# Substitutions in a minibinder against a STAS domain

The site on this STAS domain-containing protein from Trebonia sp. poses a mixed chemical problem. Nonpolar side chains lie beside serines, exposed backbone and charged residues, so a binder has to cover greasy surface without stranding polar groups away from water. The starting binder is a helical miniprotein of 63 residues. All structures and outcomes here are computed rather than measured, and real binding may differ.

Target sequence: MNTDPPSTGSDSLAFSVSREAGYAVLSVAGNIDTGTEQRFRDALASVLAHGAPRIVVDLSRVAFMSSAGVGVLMGVRRVLADAGGSLVLASPHGEVAQVLSITGVAEVIPVAASVADAVAALGS

Starting binder: MDELFKFFGLSPEQRKFFMDWLERSVKRFGTPKKVLLEADDETLDEWLEAVDEFLREFKRRFR

Here is the predicted structure of the unmutated complex.
């Protein structure tokens, strides 16, 4: 039985990036919350800084996303839209899909059932 | 609105609970789409915290 309240690390969130011609896929695993928000923001900023005009965020391994995650996504969307690019979300499920629907994010950021569908939705 | 209800598969009781909250949220912040596209960062953050709170209450009430 573990009673230690604080976590000293940020191991609840992991990223991988796959870069292709004309787009990048950021795959996210874990929870997106106030404790991991900055790491999520930094990962997306890094993808943006490498010049990808079109970004897929793969949410298939994200169990939870709080309001902090929606704020990050809206900021990235704005940057990409200003540059003529696009952002698509792939494979949200459970509570994450609920957050995206109730906030109306799915009306302003396309949501696809899979990474493959999300890539197709980028439209180039 | 009906698209959100279809997406969630809400019962009539769940729908009323959501609609009551949504009416209060719209009065305070504006529609979700307007908040997402037009609100400043501080208002967006405040509204998103209200959404998180609603979702916690919804789960507590309806499992």
């Amino acid at each position: 039985m573990n009673t230690d309240p604080p976590s000293t690390g940020s191991d609840s969130l992991a990223f991988s990036v796959s870069r292709e011609a004309g787009y990048a896929v950021l795959s996210v695993a874990g929870n997106i919350d106030t404790g991991t928000e900055q790491r999520f923001r930094d990962a997306l900023a890094s993808v943006l800084a490498h010049g990808a005009p079109r970004i897929v965020v793969d949410l298939s391994r994200v169990a939870f996303m709080s309001s902090a995650g929606v704020g990050v996504l809206m900021g990235v969307r704005r940057v990409l839209a200003d540059a003529g690019g696009s952002l698509v979300l792939a494979s949200p499920h459970g509570e994450v899909a609920q957050v995206l629907s109730i906030t109306g994010v799915a009306e302003v950021i396309p949501v696809a059932a899979s990474v493959a569908d999300a890539v197709a939705a980028l439209g180039s | 609105m009906d698209e959100l209800f279809k997406f969630f598969g809400l019962s009539p009781e769940q729908r009323k609970f959501f609609m009551d909250w949504l009416e209060r949220s719209v009065k305070r912040f504006g529609t979700p789409k307007k908040v997402l596209l037009e609100a400043d960062d501080e208002t967006l953050d405040e509204w998103l915290e209200a959404v998180d709170e609603f979702l916690r209450e919804f789960k507590r009430r309806f499992r």

Each round modifies the reference, the best design so far, and is compared with it. Substitutions are always in the binder.

## Round 1: K59P

Lys59 in helix 4 forms a salt bridge with target Glu95. With proline there, the prediction is about level and the reference stays. The contact disappears, which suggests that this ion pair contributes little.

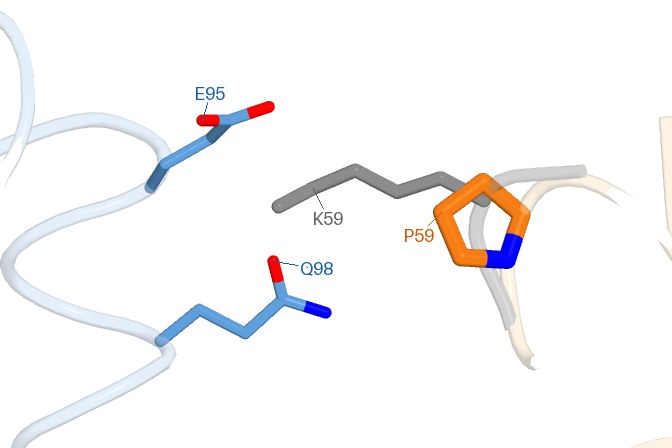
K59P near target Glu95 and Gln98, with the old side chain gray, the new one orange and target residues blue. The close-ups each come from a single predicted structure, whose polar contacts are dashed; the text counts only contacts that most of the models share.

## Round 2: L36V+L44I+L48M

Leu36 in helix 3 rests against target Met74, Gly104 and Val105. In helix 4, Leu44 has no stable contact, while Leu48 meets target Ser67 and Val70. The variant is predicted to bind worse. It cannot be placed reliably on the target, so contacts offer no explanation.

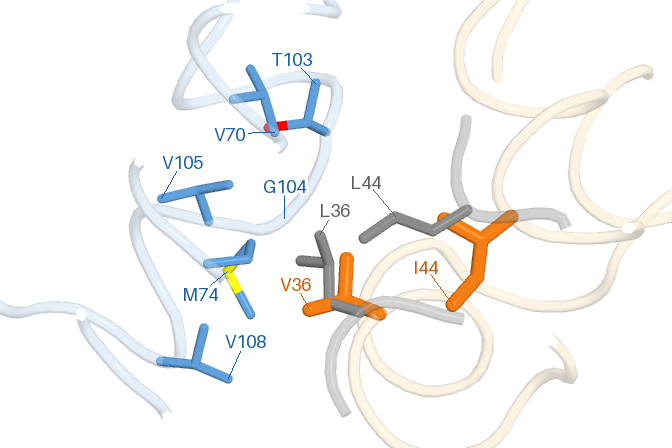
L36V and L44I with target Val70, Met74, Gly104 and Val105.

## Round 3: K33Y+L44V+K59R

Lys33 in helix 3 leans on target Val108, Leu44 lacks a steady partner, and Lys59 pairs with target Glu95. This combination comes out behind in the prediction. Its placement is uncertain, and no single substitution can be blamed.

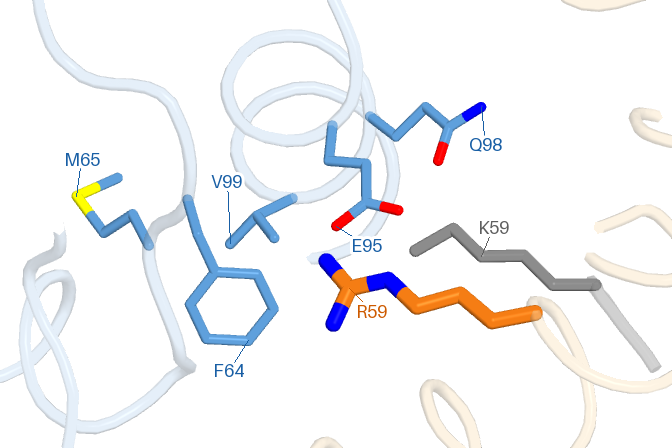
K59R near target Phe64, Glu95 and Gln98.

## Round 4: F7Y

Phe7 in helix 1 makes no lasting target contact. Predicted binding is essentially unchanged with tyrosine, which is not kept. The added hydroxyl apparently finds no partner on the target.

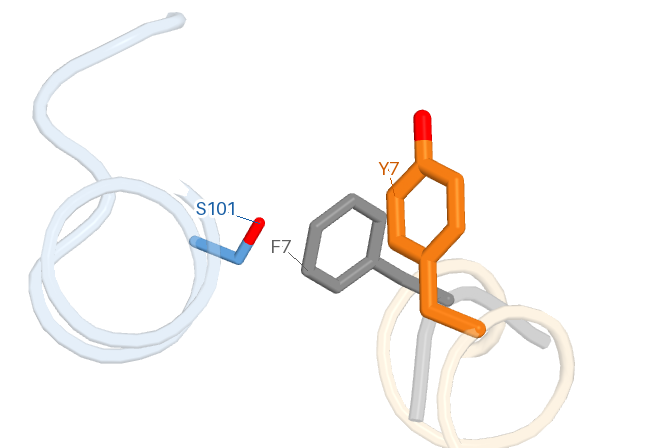
F7Y near target Ser101, with the old binder overlaid on the new pose.

## Round 5: K33N+L36Q+L44I

Amides replace Lys33, on target Val108, and Leu36, on target Met74, Gly104 and Val105, while the unengaged Leu44 becomes isoleucine. The design is predicted to bind worse, and no dependable pose emerges. Glutamine may suit the nonpolar patch poorly. However, rounds 2, 3 and 5 all put a β-branched residue at position 44, which could also destabilize helix 4.

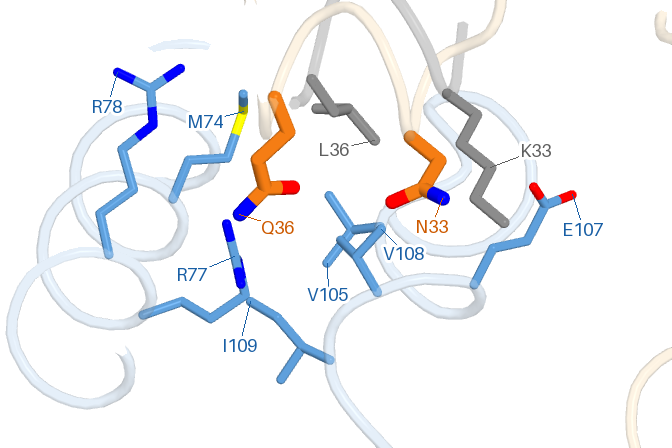
L36Q and K33N with target Met74, Val105 and Val108.

## Round 6: L10W

Leu10 sits in the loop after helix 1, with no steady hold on the target. Tryptophan comes out ahead in the prediction, and L10W enters the reference. Trp10 reaches target Ile102, and binder Phe8 gains contact with target Ala97. The larger indole probably covers nonpolar surface that leucine cannot reach.

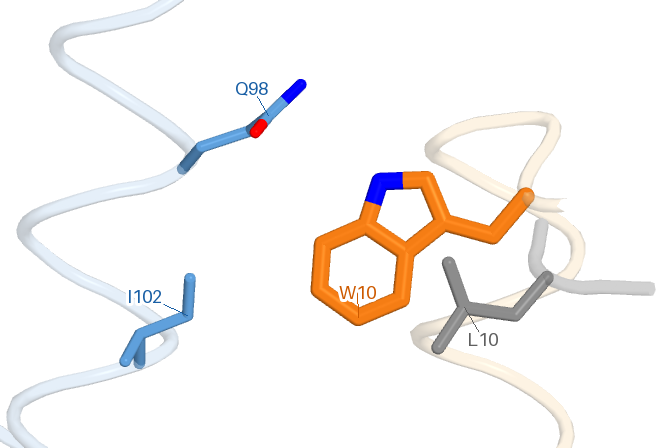
L10W beside target Gln98 and Ile102.

## Round 7: L48I+E49Q+V51F

In helix 4, Leu48 touches target Ser67 and Val70 and makes a backbone hydrogen bond to that serine. Glu49 grazes the same serine, and Val51 sits against target Thr103. The variant falls far behind in the prediction, with no trustworthy pose. Crowding by phenylalanine or the altered branching at position 48 could be responsible, but neither is isolated.

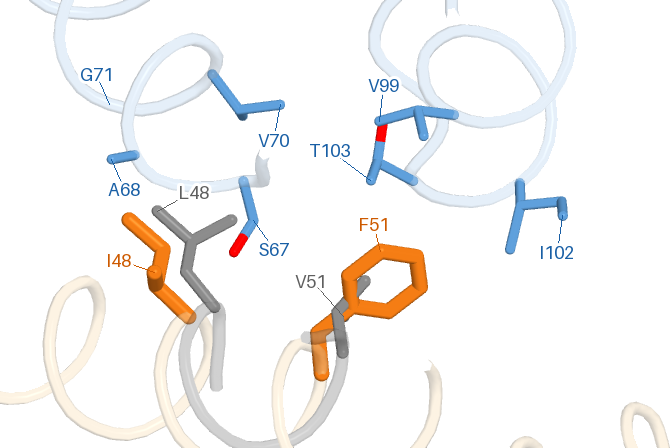
L48I and V51F with target Ser67, Val70 and Thr103.

## Round 8: L55R

Leu55 in helix 4 only brushes target Val99 and Ile102. The arginine variant is predicted to bind far better and becomes the reference.

Arg55 lies against target Phe64 and Val99, hydrogen-bonds to the backbone of target Met65, and forms a salt bridge with target Glu95. Binder Val51 also gains contact with target Ser67. Arginine likely suits this mixed surface because its long aliphatic stem can pack while its charged tip reaches polar partners.

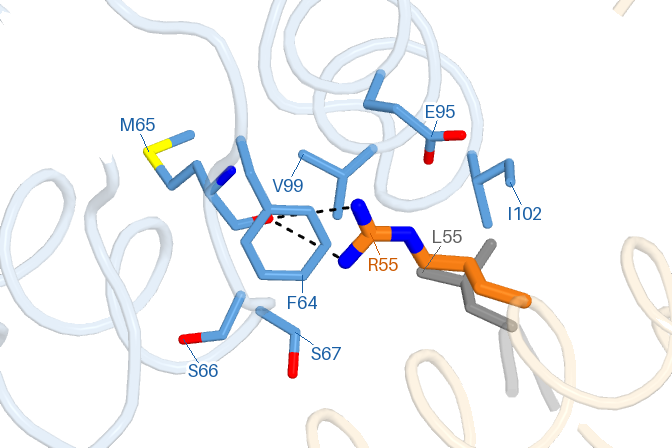
L55R among target Phe64, Met65, Glu95 and Val99.

## Round 9: L4M+F7K+E49K

Leu4 in helix 1 contacts target Ser101 and Ile102, Phe7 has no regular partner, and Glu49 skims target Ser67. Together the substitutions come out ahead in the prediction, and all are carried forward.

Met4 keeps only target Ser101, while Lys7 and Lys49 lightly touch target Ala97 and Ser67, respectively. Binder Trp10 regains a contact with target Ile102 that had lapsed in the previous reference. These small shifts do not clearly explain the gain. Added positive charge might complement the target's net negative charge.

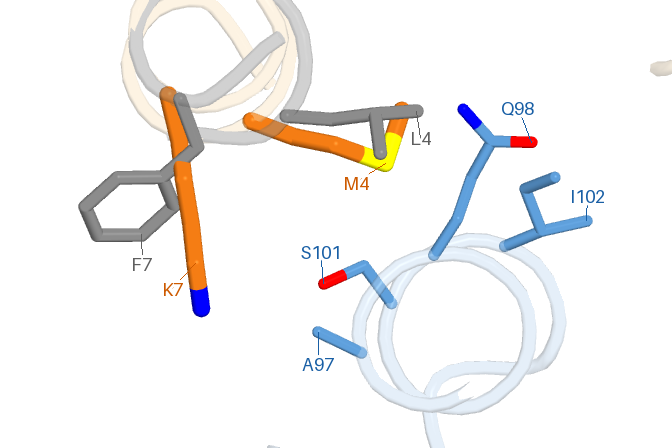
L4M and F7K near target Ala97, Ser101 and Ile102.

## Round 10: A50S

Ala50 in helix 4 does not engage the target. Serine leaves the prediction about where it was and is not adopted. It makes no steady contact either, consistent with a position outside the interface.

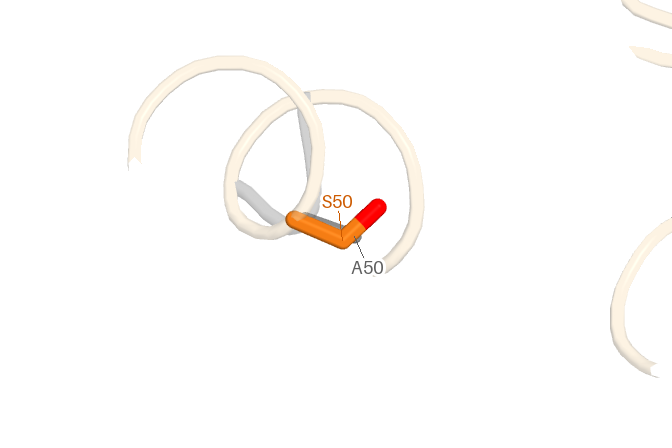
A50S, with no target residue close enough to draw.

## Round 11: L44F

Leu44 still has no consistent target contact. Phenylalanine is predicted to bind about as well, so the reference stands. The ring does reach target Gly71 and Met74, showing that extra contact need not improve predicted binding.

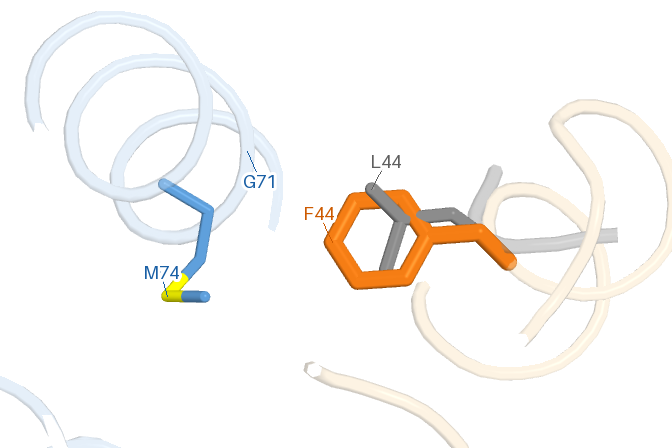
L44F beside target Gly71 and Met74.

## Round 12: E23K+L44F+D45R

Glu23 in helix 2 and Leu44 and Asp45 in helix 4 all lack stable target contacts. The prediction is again roughly even, and nothing is kept. Phe44 meets target Gly71 and Met74, the new basic residues find no partner, and binder Lys33 loses target Val108. More positive charge does not seem to be a general benefit.

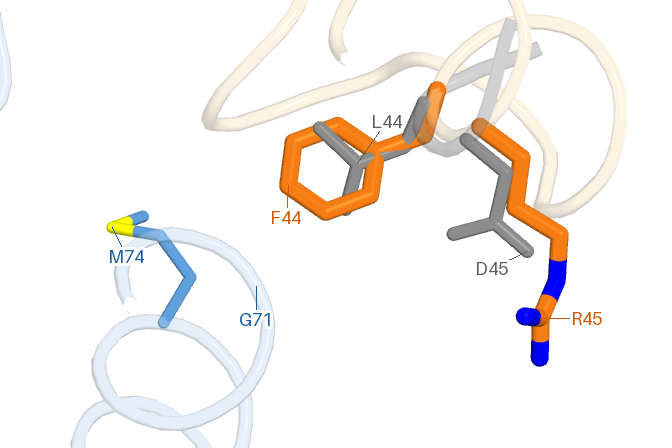
L44F and D45R with target Gly71 and Met74.

## Round 13: F8L+F18I+P32V

Phe8 in helix 1 covers target Ala97, Gln98 and Ser101. Phe18 in helix 2 meets target Ile102, and Pro32 in helix 3 just reaches target Thr103. Predicted binding is far worse.

Leu8 and Ile18 retain only glancing contacts, although Val32 settles against target Thr103 and Gly104. Binder Asp52 loses target Ser66, and binder Phe54 loses target Ile102. The smaller side chains plausibly fail to fill the space left by the aromatic rings, though removing proline may also matter.

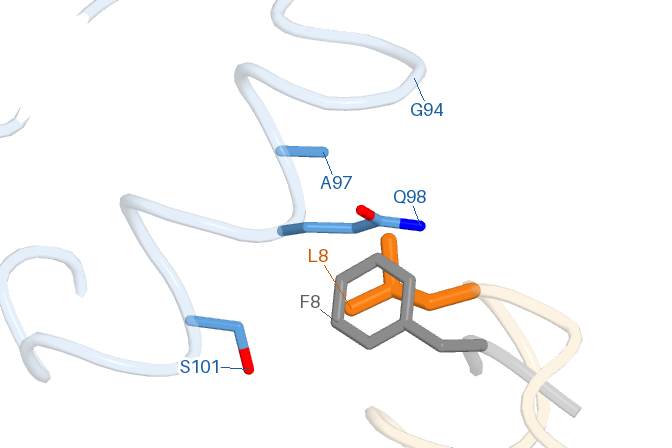
F8L near target Ala97, Gln98 and Ser101.

## Round 14: D52L

Asp52 in helix 4 sits against target Ser66 and Ser67, hydrogen-bonding to the backbone and side chain of the latter. Leucine comes out far behind in the prediction, and the binder has no reliable placement. The carboxylate probably caps the start of the target helix, which a similarly sized hydrocarbon cannot do.

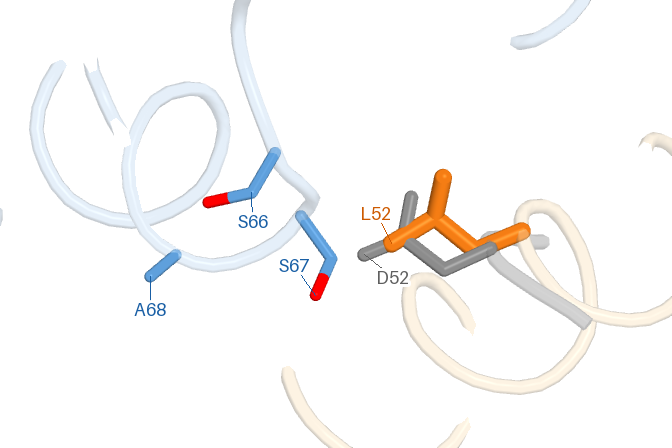
D52L beside target Ser66, Ser67 and Ala68.

## Round 15: P32T+L37D+L48I

Pro32 grazes target Thr103, Leu37 in helix 3 contacts target Val108, and Leu48 engages target Ser67 and Val70. This design is predicted to bind far worse.

Thr32 meets target Thr103 and Gly104, Asp37 forms a salt bridge with target Arg77, and binder Arg55 gains target Ile102. However, Ile48 loses target Val70 and the backbone hydrogen bond, while binder Leu36 and Asp52 lose target Gly104 and Ser66, respectively. The losses seem to outweigh the gains. L48I also appears in round 7, making it a suspect, though an unproven one.

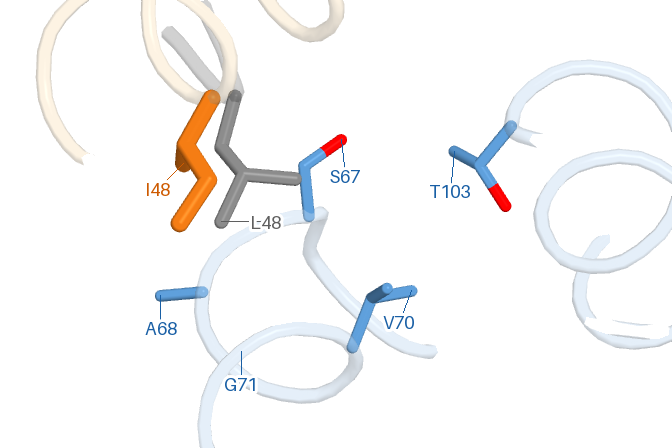
L48I with target Ser67, Val70 and Thr103.

## Round 16: L48M

Leu48, on target Ser67 and Val70, now changes alone. Methionine comes out behind in the prediction. It preserves leucine's contacts and adds target Gly71, but binder Val51 loses target Ser67. The longer, more flexible side chain may disturb how helix 4 sits.

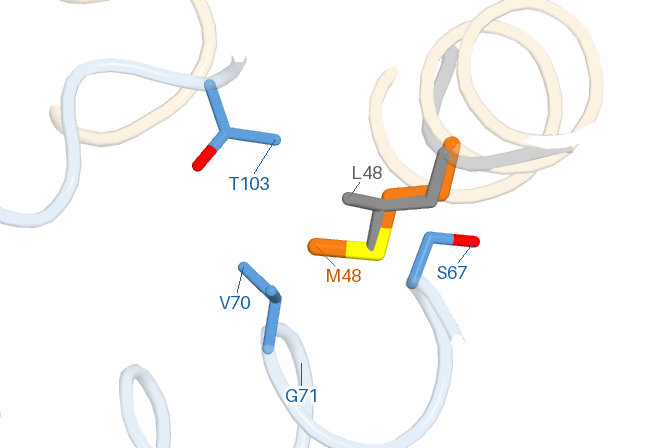
L48M with target Ser67, Val70 and Gly71.

## Round 17: F8L+L37I+R55Q

Phe8 covers target Ala97, Gln98 and Ser101, and Leu37 touches target Val108. Arg55 engages target Phe64, Val99 and the Met65 backbone, though it no longer holds its salt bridge in this reference. The variant is predicted to bind worse.

Of those target partners, Leu8 keeps only Gln98, Gln55 keeps only Val99, and Ile37 retains Val108. Binder Asp52 loses target Ser66, while binder Trp10 gains a hydrogen bond to target Gln98 and binder Lys59 packs against target Glu95. Shorter reach at positions 8 and 55 is a likely cause, but their effects cannot be separated.

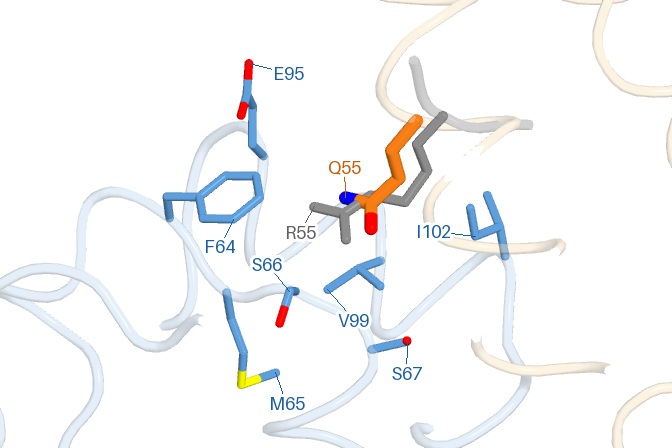
R55Q among target Phe64, Met65 and Val99.

## Round 18: T31P

Thr31, in the loop before helix 3, has no persistent target contact. Proline makes little difference to the prediction and is not retained. It stays unengaged too, and the loop seems to tolerate its rigidity.

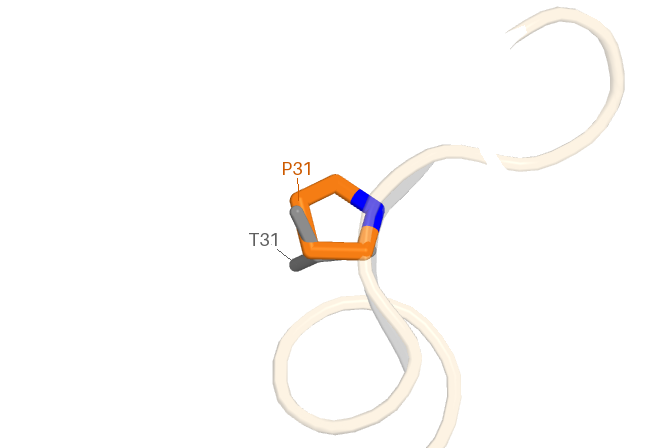
T31P, with no target residue near enough to show.

## What the predictions favor

The best design is the round 9 reference, L4M+F7K+L10W+E49K+L55R. It is predicted to bind far better than the start, with a confidently modelled interface.

Final binder: MDEMFKKFGWSPEQRKFFMDWLERSVKRFGTPKKVLLEADDETLDEWLKAVDEFRREFKRRFR

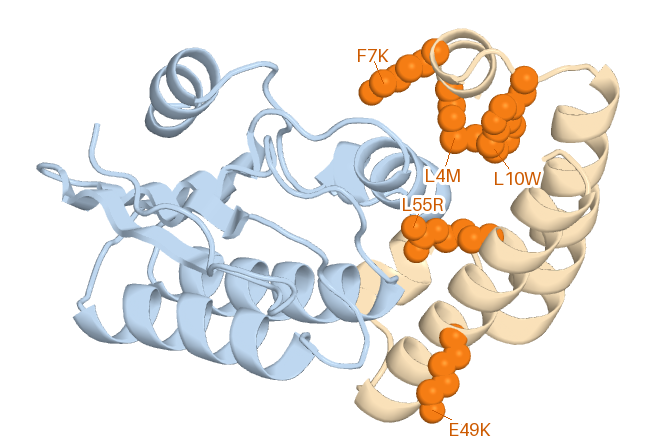
The final complex, with the target pale blue, the binder pale orange and side chains that differ from the start as orange spheres.

The predictions favor aromatic cover along the target helix from Ala97 to Thr103. Binder Phe8 lies over its early part, Trp10, Phe18, Trp21 and Phe54 surround target Ile102, and Trp47 and Val51 meet target Thr103. Binder Leu36 and Leu37 extend the nonpolar contact to target Met74, Val105 and Val108.

On binder helix 4, single substitutions support leucine at 48 against target Val70, aspartate at 52 for hydrogen bonds to target Ser67, and arginine at 55 to reach target Phe64 and the Met65 backbone. Binder positions 7, 31, 50 and 59 tolerate the single changes tried.

The predictions argue against a nonpolar replacement for binder Asp52 and against reshaping Leu48. Less directly, combined substitutions warn against shrinking Phe8 and Phe18, enlarging Val51 or placing β-branched residues at 44. A new contact or salt bridge is a poor trade when it disturbs the existing packing and hydrogen bonds.